Substitutions in a minibinder against a DUF4019 domain-containing protein

The target is a DUF4019 domain-containing protein from unclassified Acidobacteriota.

Target sequence: MRRVSGLLLAGAIMLLPAFSQGHGGVRAQAAQALTFEGDMALWSVAIKPDKTADFEQIMNKVREALTKSDKPERKQQAAGWKLLKSTSKMPDGNVVYTHVIHPVVKGADYTIMAILYEGFPDPGEQRSLYELYRGSFGANLSLVGGSVAVDLAK

Starting binder sequence: DEFSDEETEKYAKELSKTKDMKVLLSDNKSPDNQKSIEKFMKAAIKTGDVKKAWDKYIKGTNMDEDDKYVAFKLVENFLQ

A model of the two together, with the target as the first chain:
Amino acid sequence: MRRVSGLLLAGAIMLLPAFSQGHGGVRAQAAQALTFEGDMALWSVAIKPDKTADFEQIMNKVREALTKSDKPERKQQAAGWKLLKSTSKMPDGNVVYTHVIHPVVKGADYTIMAILYEGFPDPGEQRSLYELYRGSFGANLSLVGGSVAVDLAK
Amino acid sequence: DEFSDEETEKYAKELSKTKDMKVLLSDNKSPDNQKSIEKFMKAAIKTGDVKKAWDKYIKGTNMDEDDKYVAFKLVENFLQ
């Protein structure tokens, strides 16, 4: 019989909290969604002008999640990851932010909600972070991965 | 060990009413993405194979990658 957790019929599954928590380690990493193959990645997003503080707060939560993680790749990701705020706005008033990832940690998952779920396991907090993050978005703009073809300093 | 079609419909309706799934659905209002999420929930609930259902119905969509991840986790957690 498959277990049903989260929102349950008539409380039957409410009686599995410790068992569900104890099996957290068997959850697969199967939904690894955002990885990069090159040496650098540039990922730009448009953020609603009245939500830039919220978006930056989410990215500070991402920093916290990366820093406190026991996974070595999360610390490596933090070491090469900066968030650039554009000095100009889009015609619609949205503010452009660019994730500057250099170096890329190959094989690591850069999905924001994956990092946040890992660092903040409380379901209520996960929902709040998701709402805040997605509520700040106007659009995803570009995602460019690659390697240095010409280093003009050399 | 699959759920019946009647059980699947019941559980998919329950999941759709959760606060968490309502947030996901509100961020993915296009009819195509709504339909993909519904098919994913039902296939995952019916078979218990969340990854296979996700690969079939979610992975290839134009949904935001964070929304794809959350969809997977919400259904996975529901079935635990």
């Amino acid at each position: 019989m498959r277990r049903v957790s989260g929102l349950l019929l008539a409380g039957a599954i409410m009686l599995l909290p410790a068992f569900s928590q104890g099996h957290g380690g068997v959850r697969a990493q199967a939904a690894q969604a955002l990885t990069f193959e090159g040496d650098m990645a540039l990922w730009s997003v448009a953020i609603k002008p009245d939500k830039t503080a919220d978006f930056e707060q989410i990215m500070n939560k991402v920093r916290e999640a990366l820093t406190k993680s026991d996974k070595p790749e999360r610390k490596q990701q933090a070491a090469g990851w900066k968030l650039l705020k554009s000095t100009s706005k889009m015609p619609d008033g949205n503010v452009v932010y660019t994730h500057v990832i250099h170096p890329v940690v190959k094989g690591a998952d850069y999905t924001i909600m994956a990092i946040l779920y890992e660092g903040f396991p409380d379901p209520g907090e996960q929902r709040s972070l998701y709402e805040l993050y997605r509520g700040s978005f106007g659009a995803n703009l570009s995602l460019v991965g690659g390697s240095v073809a010409v280093d003009l300093a050399k | 060990d699959e759920f019946s079609d009647e059980e699947t419909e019941k559980y998919a309706k329950e999941l759709s009413k959760t606060k968490d799934m309502k947030v996901l659905l509100s961020d993915n209002k296009s009819p195509d993405n709504q339909k993909s999420i519904e098919k994913f929930m039902k296939a995952a609930i019916k078979t218990g194979d969340v990854k296979k259902a996700w690969d079939k119905y979610i992975k290839g969509t134009n949904m935001d990658e964070d929304d794809k991840y959350v969809a997977f986790k919400l259904v996975e957690n529901f079935l635990q």

All structures and binding outcomes here are predictions, with no experimental measurements behind them.

In trial 1, variant Asp20Tyr is predicted to behave as a compromised binder, so the start remains the working design. Asp20, in the binder's second helix, forms a salt bridge with target Arg127, whereas tyrosine only rests against it. The binder shifts and picks up other contacts, including a salt bridge from its Lys19 to target Glu131, but these apparently do not repay the lost charge pairing.

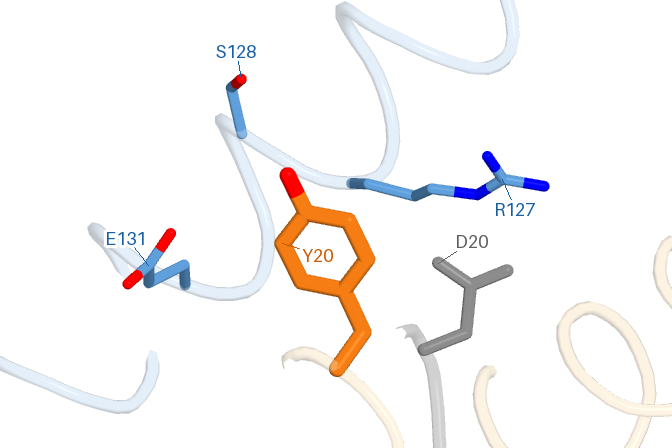
Asp20Tyr beside target Arg127, Ser128 and Glu131, with the old side chain gray, the new one orange and target residues blue. Throughout, dashed lines are the polar contacts of just the one model drawn; only those that persist from model to model count as bonds in the text.

Trial 2's Lys10Glu variant, set against the working design, is modelled as an equivalent binder and is not kept. Neither side chain at this first-helix position holds a steady target contact, which may be why reversing the charge matters little, even though binder Leu79 now reaches target Phe19.

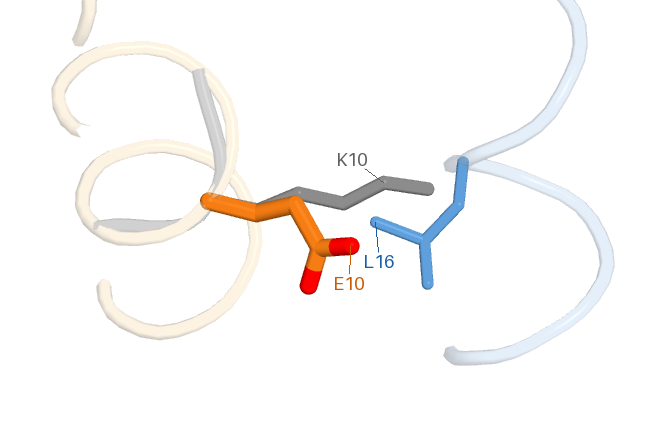
Lys10Glu with target Leu16, the old binder overlaid on the new pose.

In trial 3, the Asp64Leu variant's predicted hold on the target is firmer than the working design's. Aspartate in this binder loop lies against target Arg134 and hydrogen bonds to Asn140. Leucine gives up the hydrogen bond but touches both residues and adds target Phe137, suggesting that nonpolar packing is worth more here. Binder Asp27 also gains a backbone hydrogen bond with Arg134 as the pose adjusts. Leu64 is carried forward.

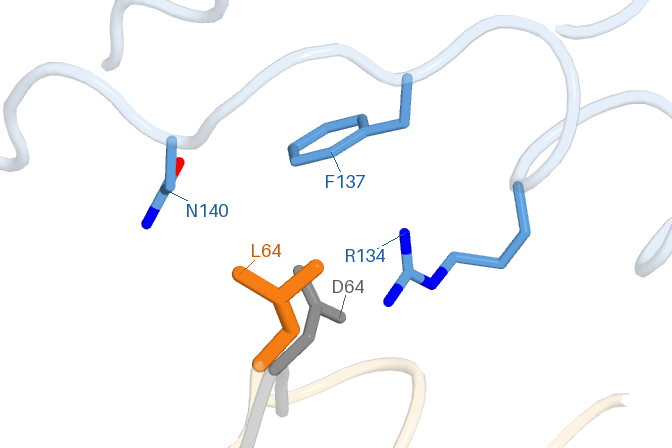
Asp64Leu with target Arg134, Phe137 and Asn140.

Trial 4 combines Val23Leu and Trp54Phe, and the computed affinity improves. In the second helix, Leu23 meets target Tyr130 and Glu131 as valine does, perhaps filling the space better. In the fourth helix, the smaller ring of Phe54 keeps target Gln32 but leaves Ala31 in this model. Binder Glu65 gains a hydrogen bond to Gln32, while binder Tyr11 loses target Val4. Neither substitution can be credited alone, and both join the working design.

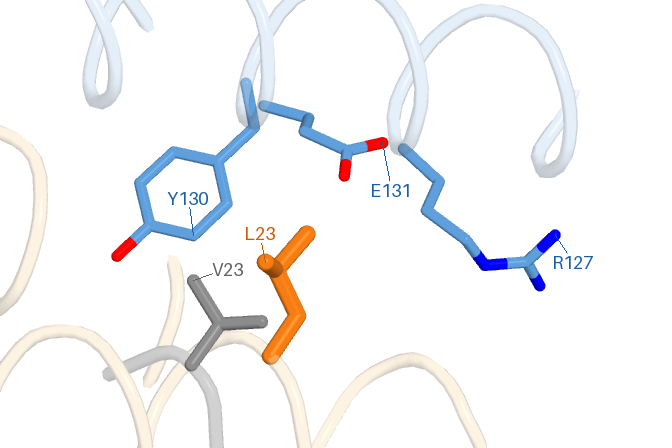
Val23Leu with target Arg127, Tyr130 and Glu131.

Carrying Tyr11Leu in trial 5, the binder is predicted to be unchanged in binding. Neither residue at this first-helix site engages the target steadily, so the ring seems dispensable. A shift separates binder Phe72 from target Ala30 at no evident cost, and Tyr11 stays.

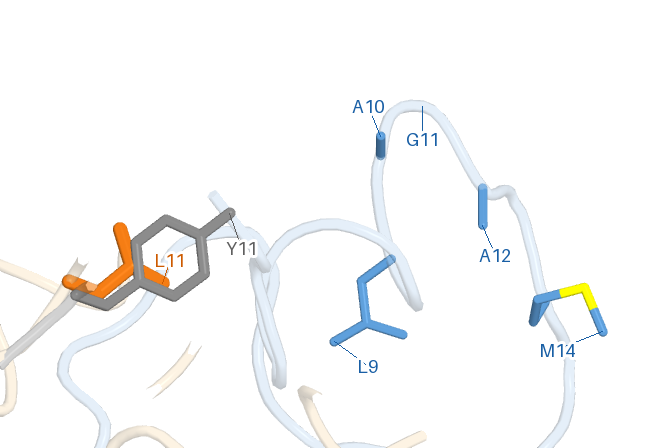
Tyr11Leu with target Leu9, Ala12 and Met14.

In trial 6, variant Lys51Ser is expected to behave as a binder equivalent to the working design. The fourth-helix lysine leans on target Gln29, whereas serine hydrogen bonds to that residue's backbone. This looks like an even trade, and it is not adopted.

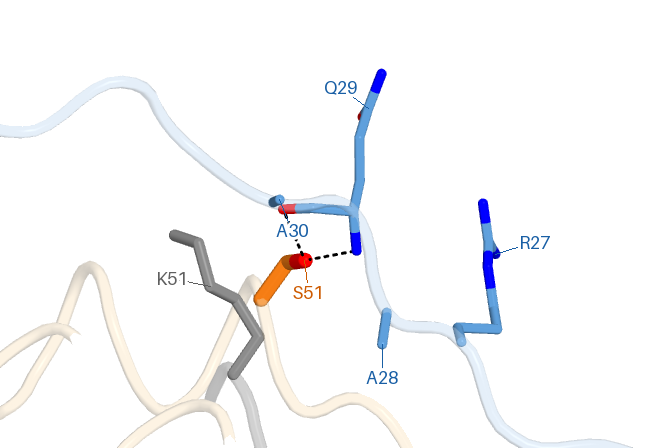
Lys51Ser with target Arg27, Ala28, Gln29 and Ala30.

Trial 7's variant with Lys59Asn and Leu64Phe, set against the working design, is a weaker binder in the prediction. Binder loop position 59 only grazes target Gln32 with either side chain. Leu64 contacts target Arg134 and Phe137, but phenylalanine keeps only Arg134, and binder Glu65 loses its hydrogen bond to Gln32. The rigid ring may fit poorly where leucine fits well, although Lys59Asn could share the blame. Both are dropped.

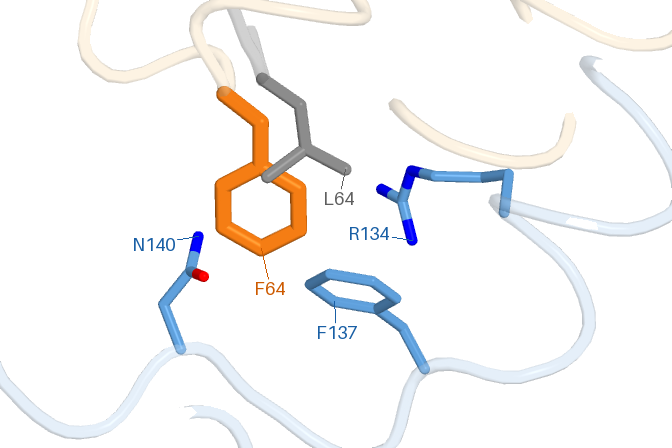
Leu64Phe with target Arg134, Phe137 and Asn140.

In trial 8, the Phe3Leu variant's modelled hold is neither firmer nor looser than the working design's. Phe3, in the binder's N-terminal loop, has no steady partner, while leucine settles against target Leu7. This peripheral contact appears to add little, so Phe3 remains.

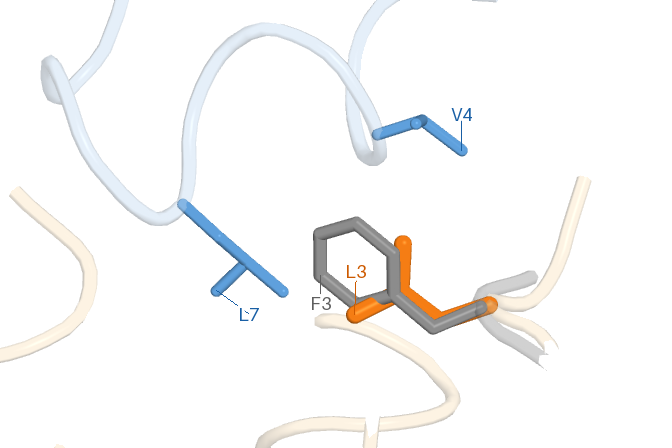
Phe3Leu with target Val4 and Leu7, the old binder overlaid on the new pose.

Trial 9 pairs Phe3Met with Val70Ala, and the predicted affinity declines sharply. Val70, in the binder's fifth helix, nestles among target Met113, Tyr117 and Tyr130, while Phe3 has no lasting contact. The variant cannot be placed reliably on the target, so its contacts are unknown. Alanine plausibly leaves a hydrophobic gap, and position 3's tolerance of leucine also points toward Val70Ala, but neither substitution is tested alone. Neither is kept.

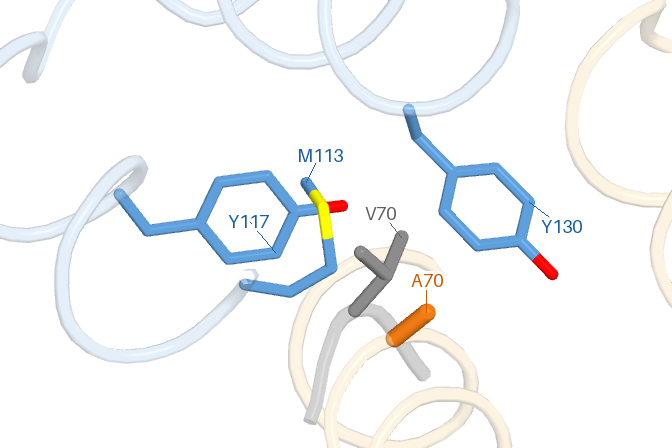
Val70Ala with target Met113, Tyr117 and Tyr130.

Carrying Asp1Glu in trial 10, the binder is unchanged in computed binding. Neither acid at the N-terminus holds on to the target, so the extra methylene presumably has nothing to act on. Asp1 stays.

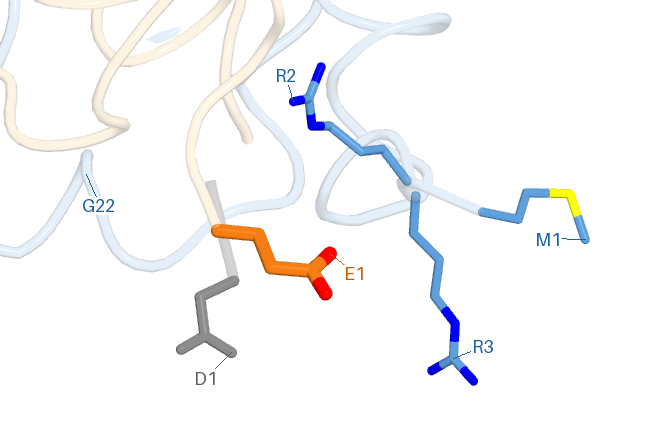
Asp1Glu with target Met1, Arg2, Arg3 and Gly22.

In trial 11, variant Asp49Lys is predicted to behave much like the working design. This binder loop position lacks a steady partner with either charge in this comparison. The pose moves and binder Tyr11 meets target Leu7 without apparent benefit, so Asp49 is retained.

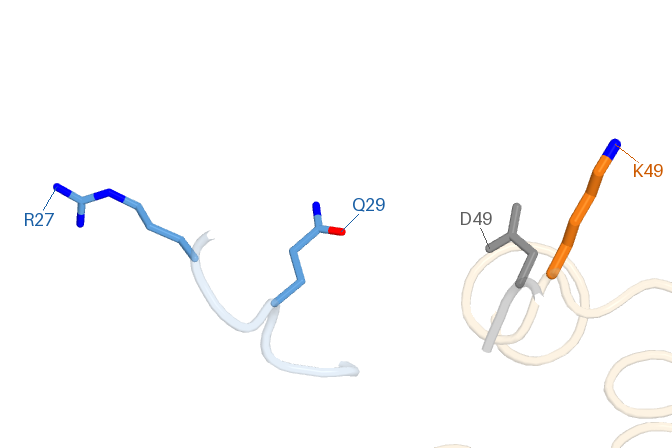
Asp49Lys with target Arg27 and Gln29.

Trial 12's Asp27Ile variant, set against the working design, is modelled as a stronger binder. Asp27, in the second helix, touches target Arg134 and makes a backbone hydrogen bond with it. Isoleucine loses that bond but spans Arg134 and target Tyr130, and binder Leu24 also comes against Tyr130. Better burial of the tyrosine ring is the likely gain, and Ile27 enters the working design.

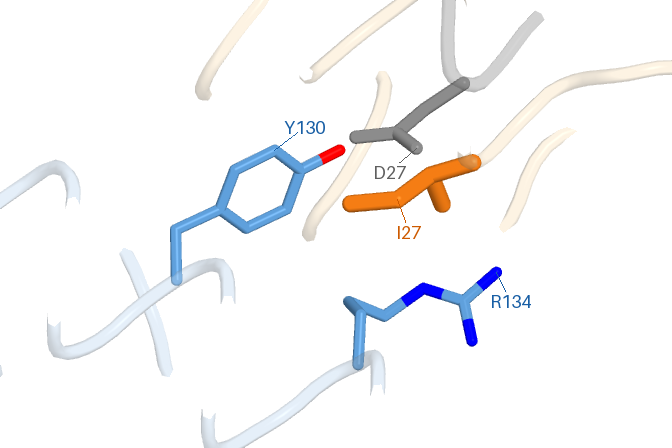
Asp27Ile with target Tyr130 and Arg134.

In trial 13, the Phe72Trp variant's predicted hold is no firmer or looser than the working design's. Either ring at this fifth-helix position covers target Ala30 and Ala31. These small side chains probably offer a larger ring little extra surface, and Phe72 stays.

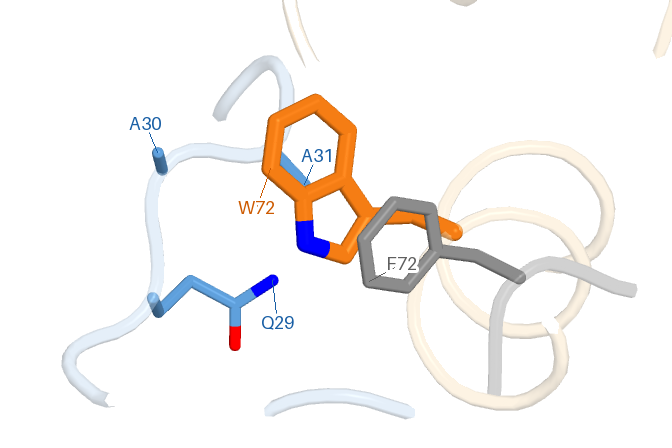
Phe72Trp with target Gln29, Ala30 and Ala31.

For trial 14's Lys51Arg variant, the computed affinity holds steady. Lys51 now only brushes target Gln29 and Ala30, whereas arginine hydrogen bonds to the backbone of Ala30 and Ala31 and lies against Ala31. Such bonds may merely replace ones made with water. The substitution is not kept.

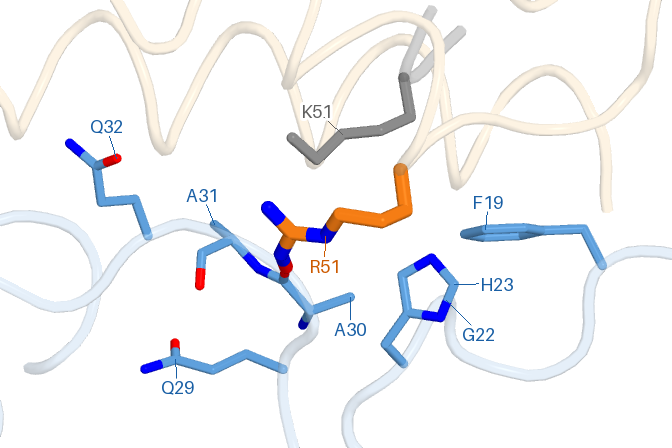
Lys51Arg with target Gln29, Ala30, Ala31 and Gln32.

Carrying Asp1Glu in trial 15, this time alongside Ile27, the binder is unchanged in predicted binding. The terminal aspartate skims target Leu7 and glutamate skims target Arg3, both seemingly too lightly to matter. Asp1 remains.

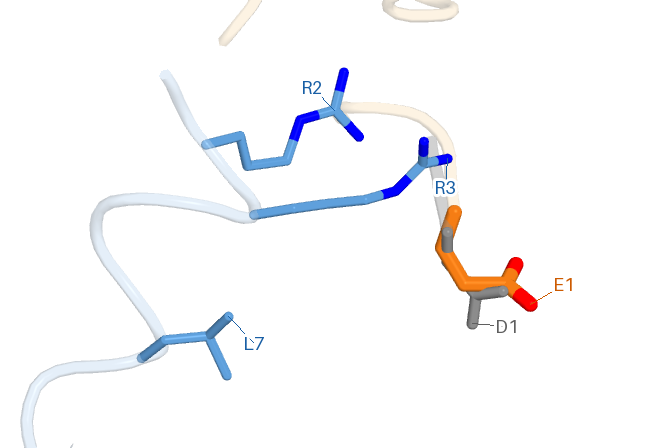
Asp1Glu with target Arg2, Arg3 and Leu7.

In trial 16, the variant with Glu14Tyr and Glu65Asn is expected to behave as the working design's equal. First-helix position 14 makes no steady contact either way. Glu65, in the fifth helix, hydrogen bonds to target Gln32 and touches Leu34, while asparagine bonds to the Gln32 backbone and target Thr111. Binder Lys59 also loses Gln32. Gains and losses may cancel, and neither substitution is adopted.

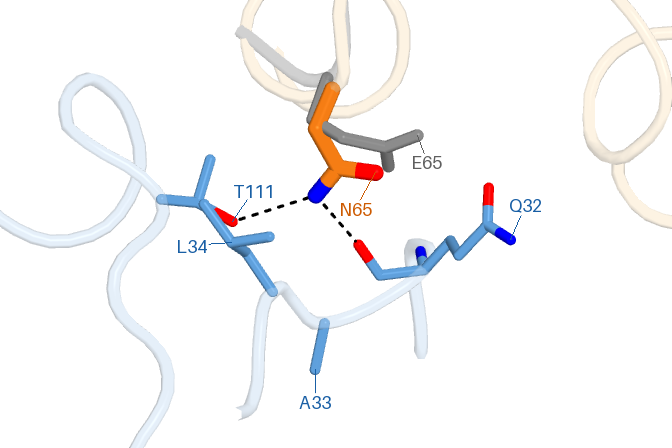
Glu65Asn with target Gln32, Ala33, Leu34 and Thr111.

The best design overall comes from trial 12 and carries Val23Leu, Asp27Ile, Trp54Phe and Asp64Leu. It is predicted to bind far better than the start, with a confidently modelled interface.

Final sequence: DEFSDEETEKYAKELSKTKDMKLLLSINKSPDNQKSIEKFMKAAIKTGDVKKAFDKYIKGTNMLEDDKYVAFKLVENFLQ

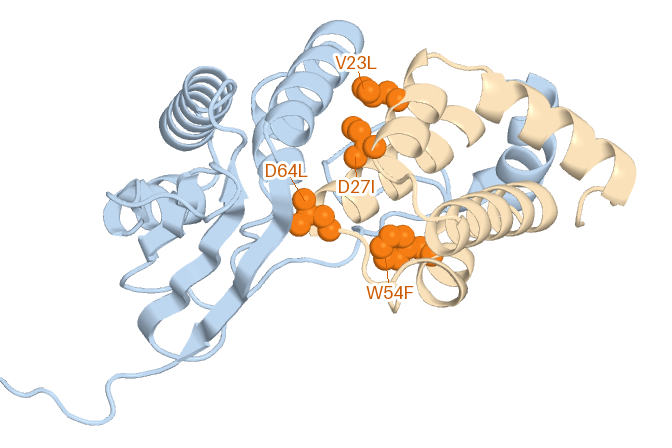
The final complex, with the target pale blue, the binder pale orange and side chains that differ from the start as orange spheres.

The predictions favor a binder that covers target Tyr130, Arg134 and Phe137 with aliphatic side chains. Binder Ile27 and Leu64 each help as single substitutions, while Leu23 and Phe54 are supported only as a pair. Charge preference is local: aspartate does better than tyrosine at binder position 20 beside target Arg127, yet the acids at 27 and 64 are better replaced despite neighboring Arg134.

The binder's fifth helix carries much of the remaining modelled interface. Its Tyr69 and Val70 supply hydrophobic bulk against target Met113 and Tyr117, and either tested aromatic at 72 covers target Ala30 and Ala31. Binder Asp66 hydrogen bonds to target Tyr133 and the backbone of Ile112 and Met113, and binder Asp67 bonds to Tyr130 and pairs with Arg134, though neither acid is varied.

The predictions argue against losing the Asp20 salt bridge and, with the caution due to paired substitutions, against shrinking Val70 or placing phenylalanine at 64. They show little to gain from the changes tried at the binder's N-terminus, in its first helix or at its positions 49 and 51.